# Designing a minibinder against a DJ-1 family protein

The target is a DJ-1 family protein from a Planctomycetota bacterium, possibly a single domain of it: MANERPSEDQNHWRGGHGGSCYPRRVKLAGKRIVFVLPRQGYREEEFDEPQRAAERAGGKVLVAGSCLDWASGLAGGRRPPDLLLGAVRADELDGLLFVGGYGASEYFADRRAHALARAVLAAGKPVGAICYAVSTLAAAGLLEGVEVSGHPDRADHLRACGALLRDAPVTRSGSLLTGRDPAAARPFAAAWTDLLAEG

The starting design is an 80-residue minibinder: GLSLEEQVEEEAEEIERRGDRNAARFVREVGRRIKEEGVKDTEDLFKELEKKFGVSVFELLLRYREAFDVLFDLLREVKQ

The predicted pose of the binder on its target:
Amino acid sequence: MANERPSEDQNHWRGGHGGSCYPRRVKLAGKRIVFVLPRQGYREEEFDEPQRAAERAGGKVLVAGSCLDWASGLAGGRRPPDLLLGAVRADELDGLLFVGGYGASEYFADRRAHALARAVLAAGKPVGAICYAVSTLAAAGLLEGVEVSGHPDRADHLRACGALLRDAPVTRSGSLLTGRDPAAARPFAAAWTDLLAEG
Amino acid sequence: GLSLEEQVEEEAEEIERRGDRNAARFVREVGRRIKEEGVKDTEDLFKELEKKFGVSVFELLLRYREAFDVLFDLLREVKQ
């Protein structure tokens, strides 16, 4: 039973009368989100910002990788994966994010990554990719005729796969969210959290 | 077995044997910068050297993945 309700009528604390928590702070409660992280060369901002935003909103972030060794970032970040990519099940998660960096290339031709992304998106659940990682979704055949953001270095690849590349930091296309570069990590994280809350 | 520095040189020699001289120079210099000067952000280093040697780092990454794996392993070792 939920005892919380929004209140737009009060400008101050309601401690003496069943105060309410604005839904934004717990809007991802019970949500399980999987971030696919390259073993080497991930971009720290593109992991840290969406993770922080989702966890602040009550979501649980799990990291999937190609092996269980510590993932190492471009600027010294370290993150052990929680599980292998092959163990991730689309029906057991509420959102899937592919983290960027030069290391994202390890997943460009990965059939497990492709199949997982396709299954999650087909289920109407959020799929995100930022920076170089947008090429993984393109290679999976998911971006034909779809408006996306992505790293300019991948523009030729994205267009060759049929994507409608926008020069915007963040682009939402239905359940798909894409981001351009590390500078877009914070606006991406905000949009990602909002998208996850819709499902 | 070979040290990571020796592995970087072995990869660079193989690239050079394929005739990709600027890629070999790129790999050697990245290795040197990691070992001797330290690297705060690898992407900044890659962009700098991309201009210097006239290479596309991403095309090299795809073509010479083993060389980049060794370079990232060296980075992990030095940052330990």

The target site includes a loop bearing R39, Q40 and R43, a strand-and-loop stretch from S72 to R78, and helical residues including Y102, S105 and F108. All structures and outcomes here are computed by a structural model, so they are plausible but untested.

## Binder helices 4 and 5

Q: What does L61K, in helix 4, do to the starting design?

A: It is computed to be unfavorable. The model cannot place either binder on the target with confidence, so contacts offer no explanation. The starting design remains the running best.

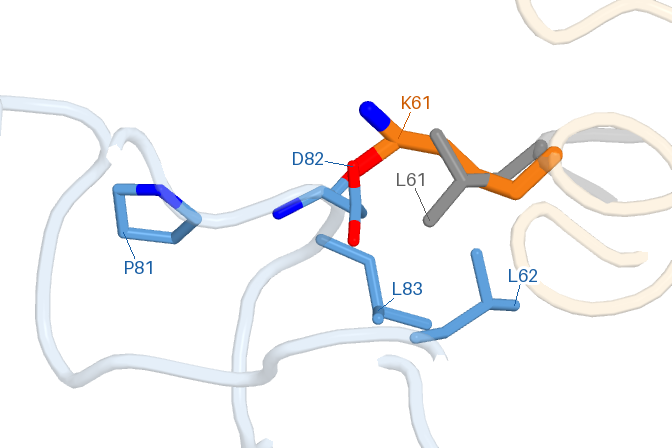
L61K near target L62, P81, D82 and L83, with the old binder laid onto the new pose (old side chain gray, new one orange, target residues blue). Throughout, dashed lines are the polar contacts of just the one model drawn; some don't hold up in repeat predictions, and the text doesn't count them.

Q: How does F58W, in the same helix, fare?

A: Predicted affinity increases greatly, and this variant becomes the running best. The binder now takes up a well-defined position, with W58 resting against target Y102, S105 and F108 and its backbone hydrogen-bonding to S105. The larger ring probably covers enough of this aromatic patch to anchor the binder.

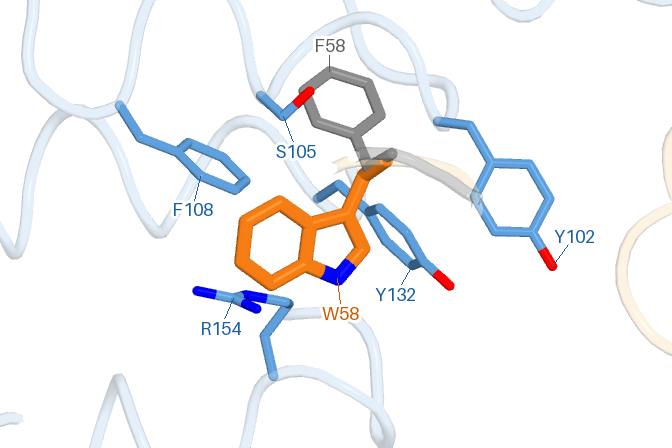
F58W with target Y102, S105, F108, Y132 and R154, the old binder laid onto the new pose.

Q: With W58 in place, what comes of F68L in helix 5?

A: It is predicted to be very damaging and is dropped. F68 only grazes target Q40, and leucine makes no lasting contact. The binder shifts: its F46 leaves target L74 and its E50 leaves target Y102, while other contacts form. Perhaps the phenylalanine supports the binder's own helix packing.

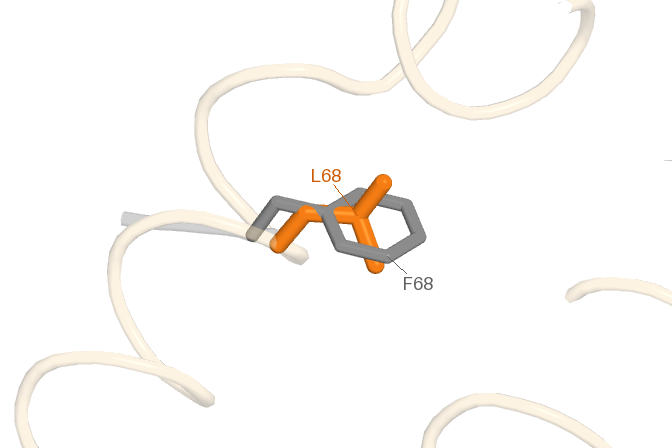
F68L, the old binder laid onto the new pose, with no target residue close enough to draw.

## Around target R39, R43, L74 and Y102

Q: What happens with E43N in binder helix 3?

A: Predicted affinity decreases sharply, so the edit is discarded. E43 forms a salt bridge with target R43 and lies against target L74, whereas the asparagine variant has no reliable placement. Asparagine is short and suits helices poorly, so it may neither reach the target nor support the helix.

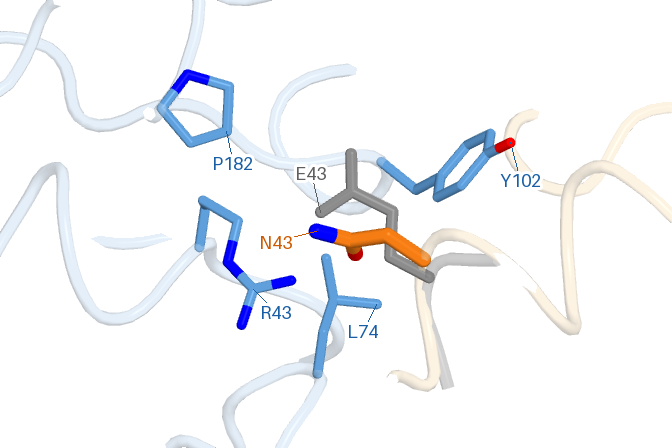
E43N with target R43, L74, Y102 and P182, the variant laid onto the earlier pose.

Q: And D69E in helix 5?

A: It is predicted to be tolerated, without displacing the running best. Both acids form a salt bridge with target R39, though glutamate gives up a hydrogen bond to target Q40. Charge seems to matter more here than exact length.

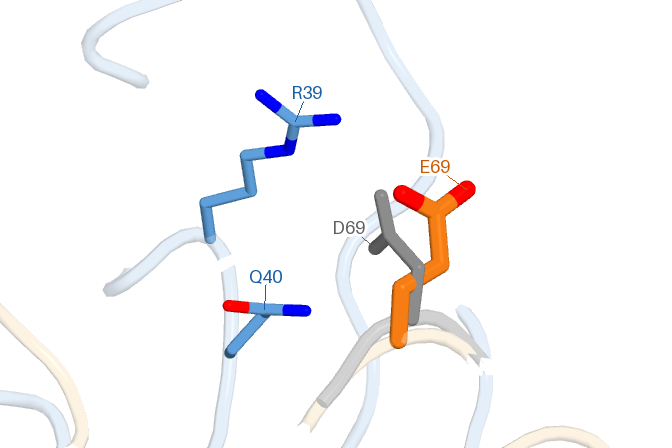
D69E with target R39 and Q40.

Q: What is the effect of V57F in helix 4?

A: It is expected to hurt, and valine stays. Both side chains touch target Y102. With phenylalanine, binder E50 and W58 stop packing on that tyrosine, and W58 loses its backbone hydrogen bond to target S105. New contacts appear elsewhere, but the bulky ring may crowd the neighboring anchor.

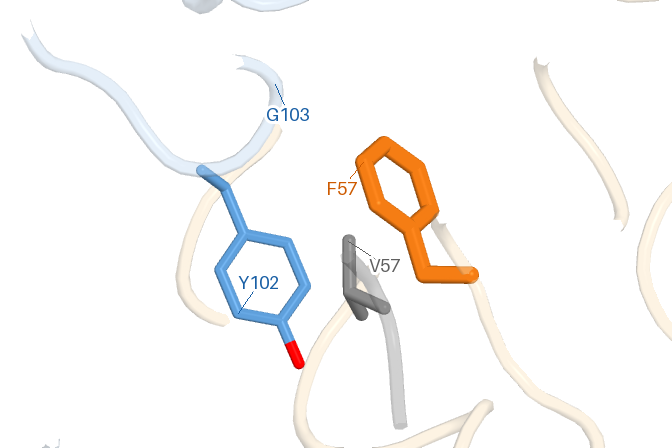
V57F with target Y102 and G103.

Q: How does the design respond to F72Y in helix 5?

A: The edit is computed to be highly unfavorable and is not kept. F72 sits against target G41, S72 and L74; with tyrosine, the model no longer settles on a pose. This close fit probably offers the added hydroxyl neither room nor a partner.

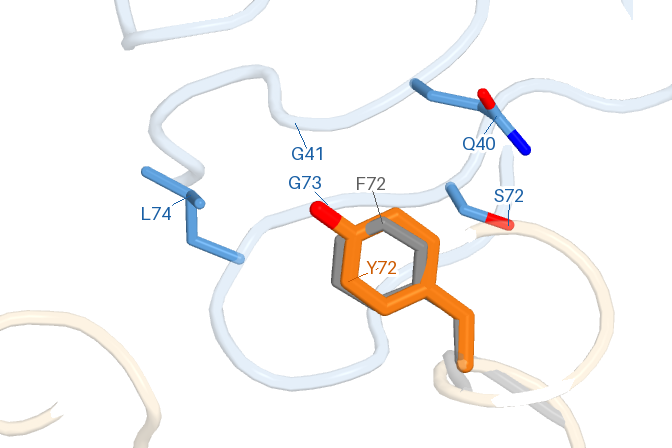
F72Y with target Q40, G41, S72, G73 and L74, the variant laid onto the earlier pose.

## Binder helix 3 and the loop before it

Q: What does E50P do?

A: It is predicted to be very harmful and is set aside. E50 lies against target Y102 and hydrogen-bonds to it, while the proline variant cannot be placed confidently. Proline lacks the backbone hydrogen that a helix needs, so distortion of helix 3 is a likely cause.

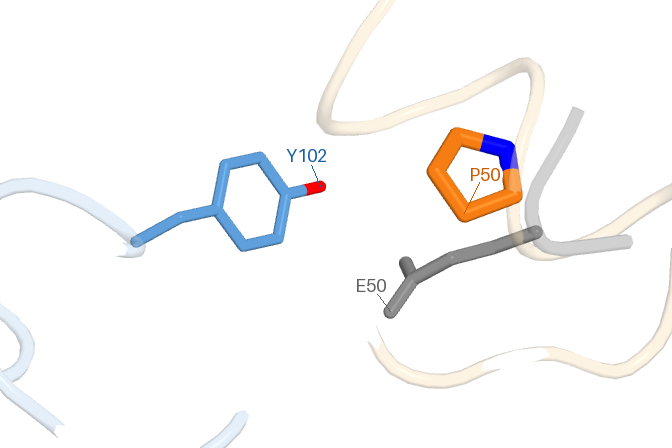
E50P with target Y102, the variant laid onto the earlier pose.

Q: What about D41H, in the loop?

A: Predicted affinity decreases steeply, so aspartate stays. D41 makes a salt bridge with target R43 and touches target A75. With histidine, the pose becomes uncertain. A larger, mostly neutral ring presumably cannot replace that charge pairing, and aspartate may also cap the start of helix 3.

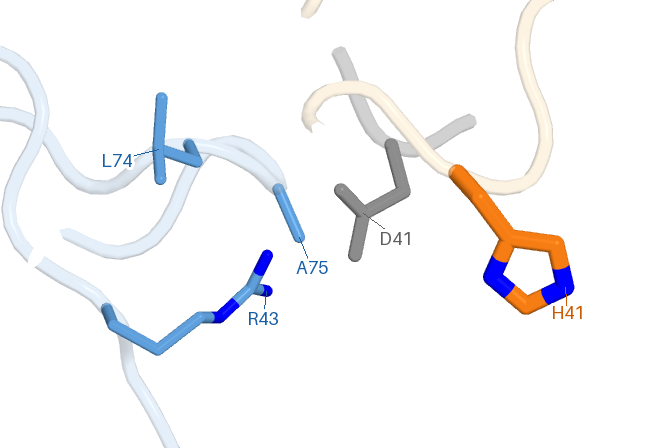
D41H with target R43, L74 and A75, the variant laid onto the earlier pose.

Q: How does F46Y turn out?

A: It is expected to hurt badly and is dropped. Either ring packs against target L74 and Y102, but in the variant binder E50 loses its hydrogen bond and packing with Y102. These changes hardly explain so large an effect; burying a polar hydroxyl may be the cost.

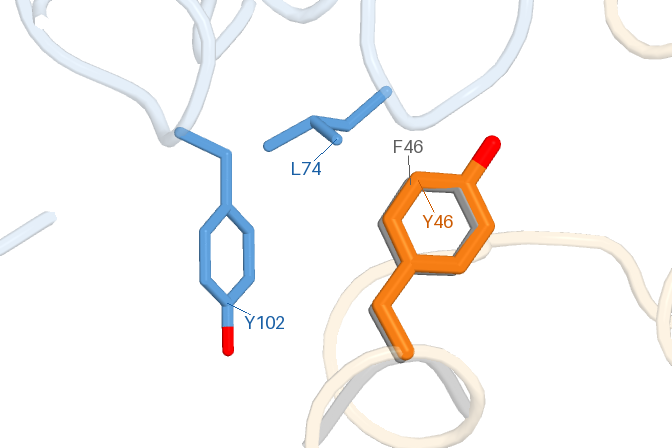
F46Y with target L74 and Y102.

Q: And F46M, at the same position?

A: This one is predicted to be harmless, though without a gain F46 stays. Methionine only brushes target L74 and Y102, and binder E50 loses the same contacts as with F46Y. That loss therefore seems not to be what hurt the tyrosine variant. Position 46 appears to prefer a nonpolar side chain, aromatic or not.

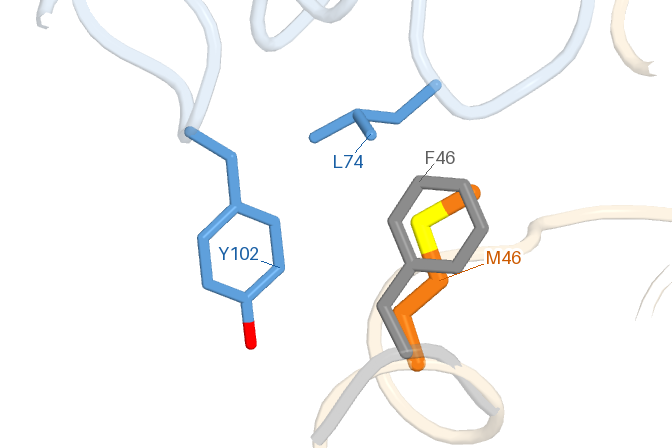
F46M with target L74 and Y102.

Q: What comes of E43Y?

A: It is predicted to be advantageous and joins W58 in the new running best. The salt bridge to target R43 and the contact with L74 give way to packing against target R43, Y102 and P182. Y43 also hydrogen-bonds to target H151 and, through its backbone, to Y102.

Elsewhere, the backbone of binder K47 bonds to target Y102 and binder W58 reaches target R154, while E50 and W58 leave Y102. A negative charge is apparently not essential at position 43. Tyrosine's reach and broad surface may supply what asparagine could not.

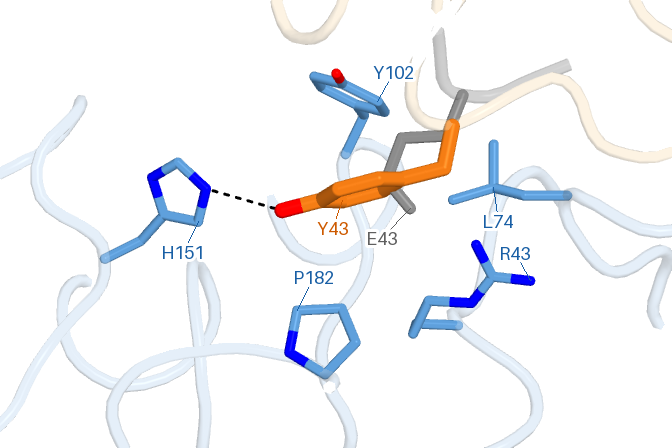
E43Y with target R43, L74, Y102, H151 and P182.

## Around target G76 and G103

Q: With Y43 and W58 carried forward, what does L75D in helix 5 do?

A: It is computed to be strongly unfavorable, and leucine is retained. L75 covers target A75 and G76, whereas aspartate holds no stable contact. The binder moves, and although W58 and R65 find new partners, its Y43 loses the packing on target R43 and the backbone bond to Y102. A short, charged side chain probably suits this small nonpolar surface poorly.

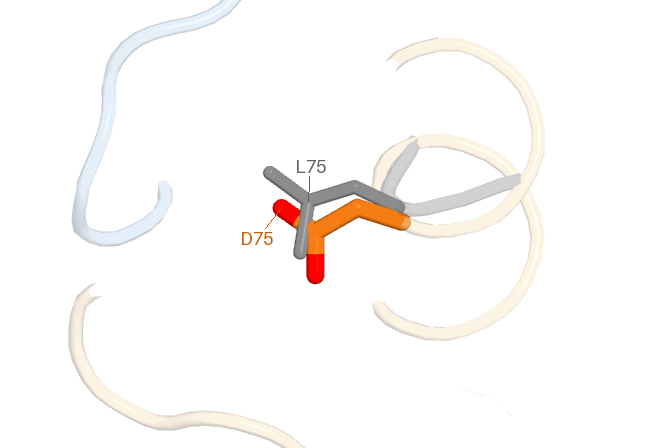
L75D, the old binder laid onto the new pose, with no target residue near enough to draw.

Q: What follows from R76V, one position along?

A: Predicted affinity is about unchanged, as is the running best. R76 hydrogen-bonds to target S72 and packs on target G76 and R78, close to the latter's positive charge. Valine keeps the packing but sheds both the bond and the like-charge pairing, which may cancel out. Binder D41 also moves away from the negative charge of target E45.

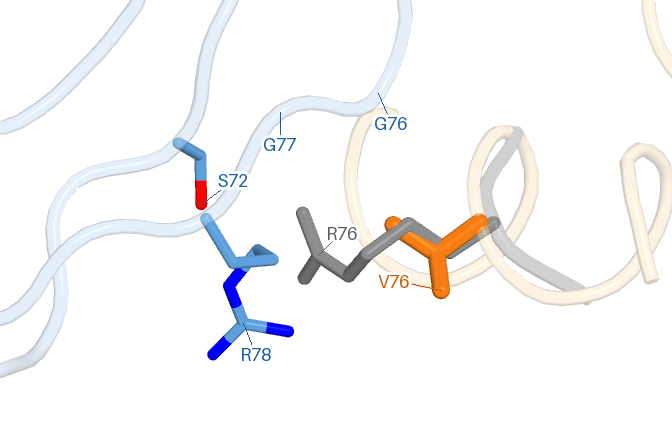
R76V with target S72, G76, G77 and R78.

Q: How does L61I in helix 4 compare?

A: It is predicted to be tolerated but is not adopted. Isoleucine keeps leucine's contact with target Y102 and adds target G103, while binder R65 gains a hydrogen bond to target Q40. The two similar nonpolar side chains seem interchangeable, despite the extra contacts.

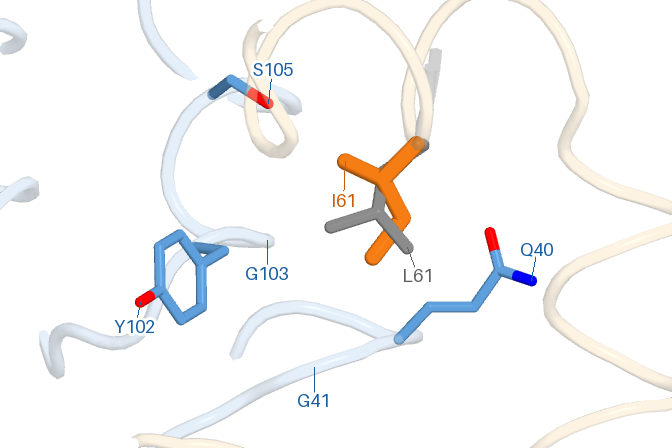
L61I with target Q40, G41, Y102, G103 and S105.

Q: What is the result of R76Q?

A: It is computed to be neutral, so arginine stays. Glutamine trades the hydrogen bond to target S72 for one to the backbone of target G76, and still touches target R78. Binder D41 again moves away from target E45. With charged, polar and nonpolar residues faring alike, position 76 looks permissive.

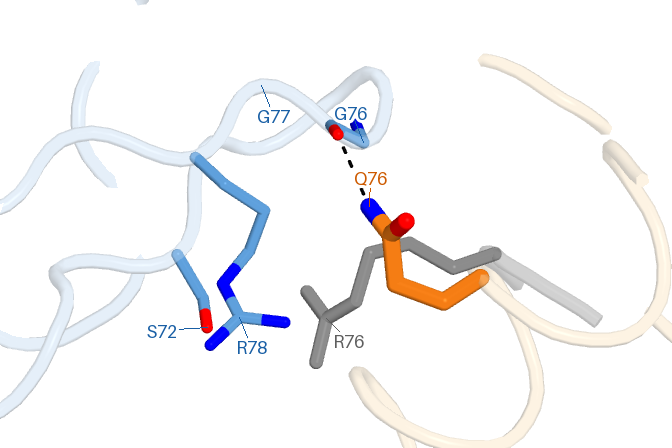
R76Q with target S72, G76, G77 and R78.

## The interface as a whole

The best design carries F58W and E43Y, has a confidently modelled interface, and is predicted to bind far better than the start: GLSLEEQVEEEAEEIERRGDRNAARFVREVGRRIKEEGVKDTYDLFKELEKKFGVSVWELLLRYREAFDVLFDLLREVKQ

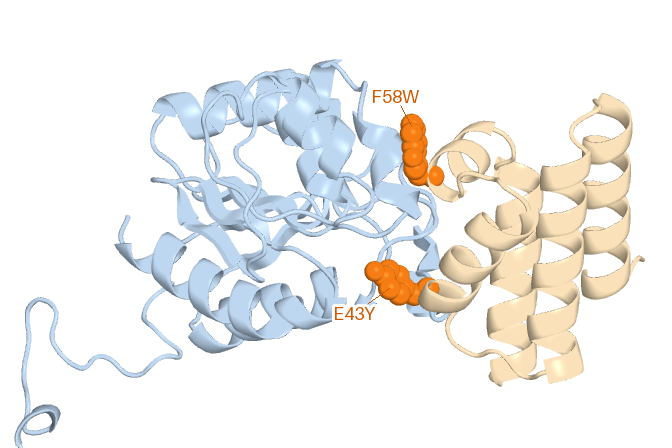
The whole final complex, target pale blue and binder pale orange, with the side chains changed by F58W and E43Y as orange spheres.

The predictions favor two large aromatic anchors on the binder: tryptophan at 58, against target S105, F108, Y132 and R154, and tyrosine at 43, against target R43, Y102, H151 and P182. Around them they favor nonpolar packing: phenylalanine or methionine at 46, valine at 57 and leucine or isoleucine at 61 beside target Y102, with F72 on target L74 and L75 on target A75 and G76. Binder F68 is worth keeping despite its minimal contact. Acids at 41 and 69 complement target R43 and R39, while position 76 can vary.

The predictions argue against adding a hydroxyl to the binder's rings at 46 or 72, a bulky ring at 57, histidine at 41, asparagine at 43, proline at 50 and aspartate at 75.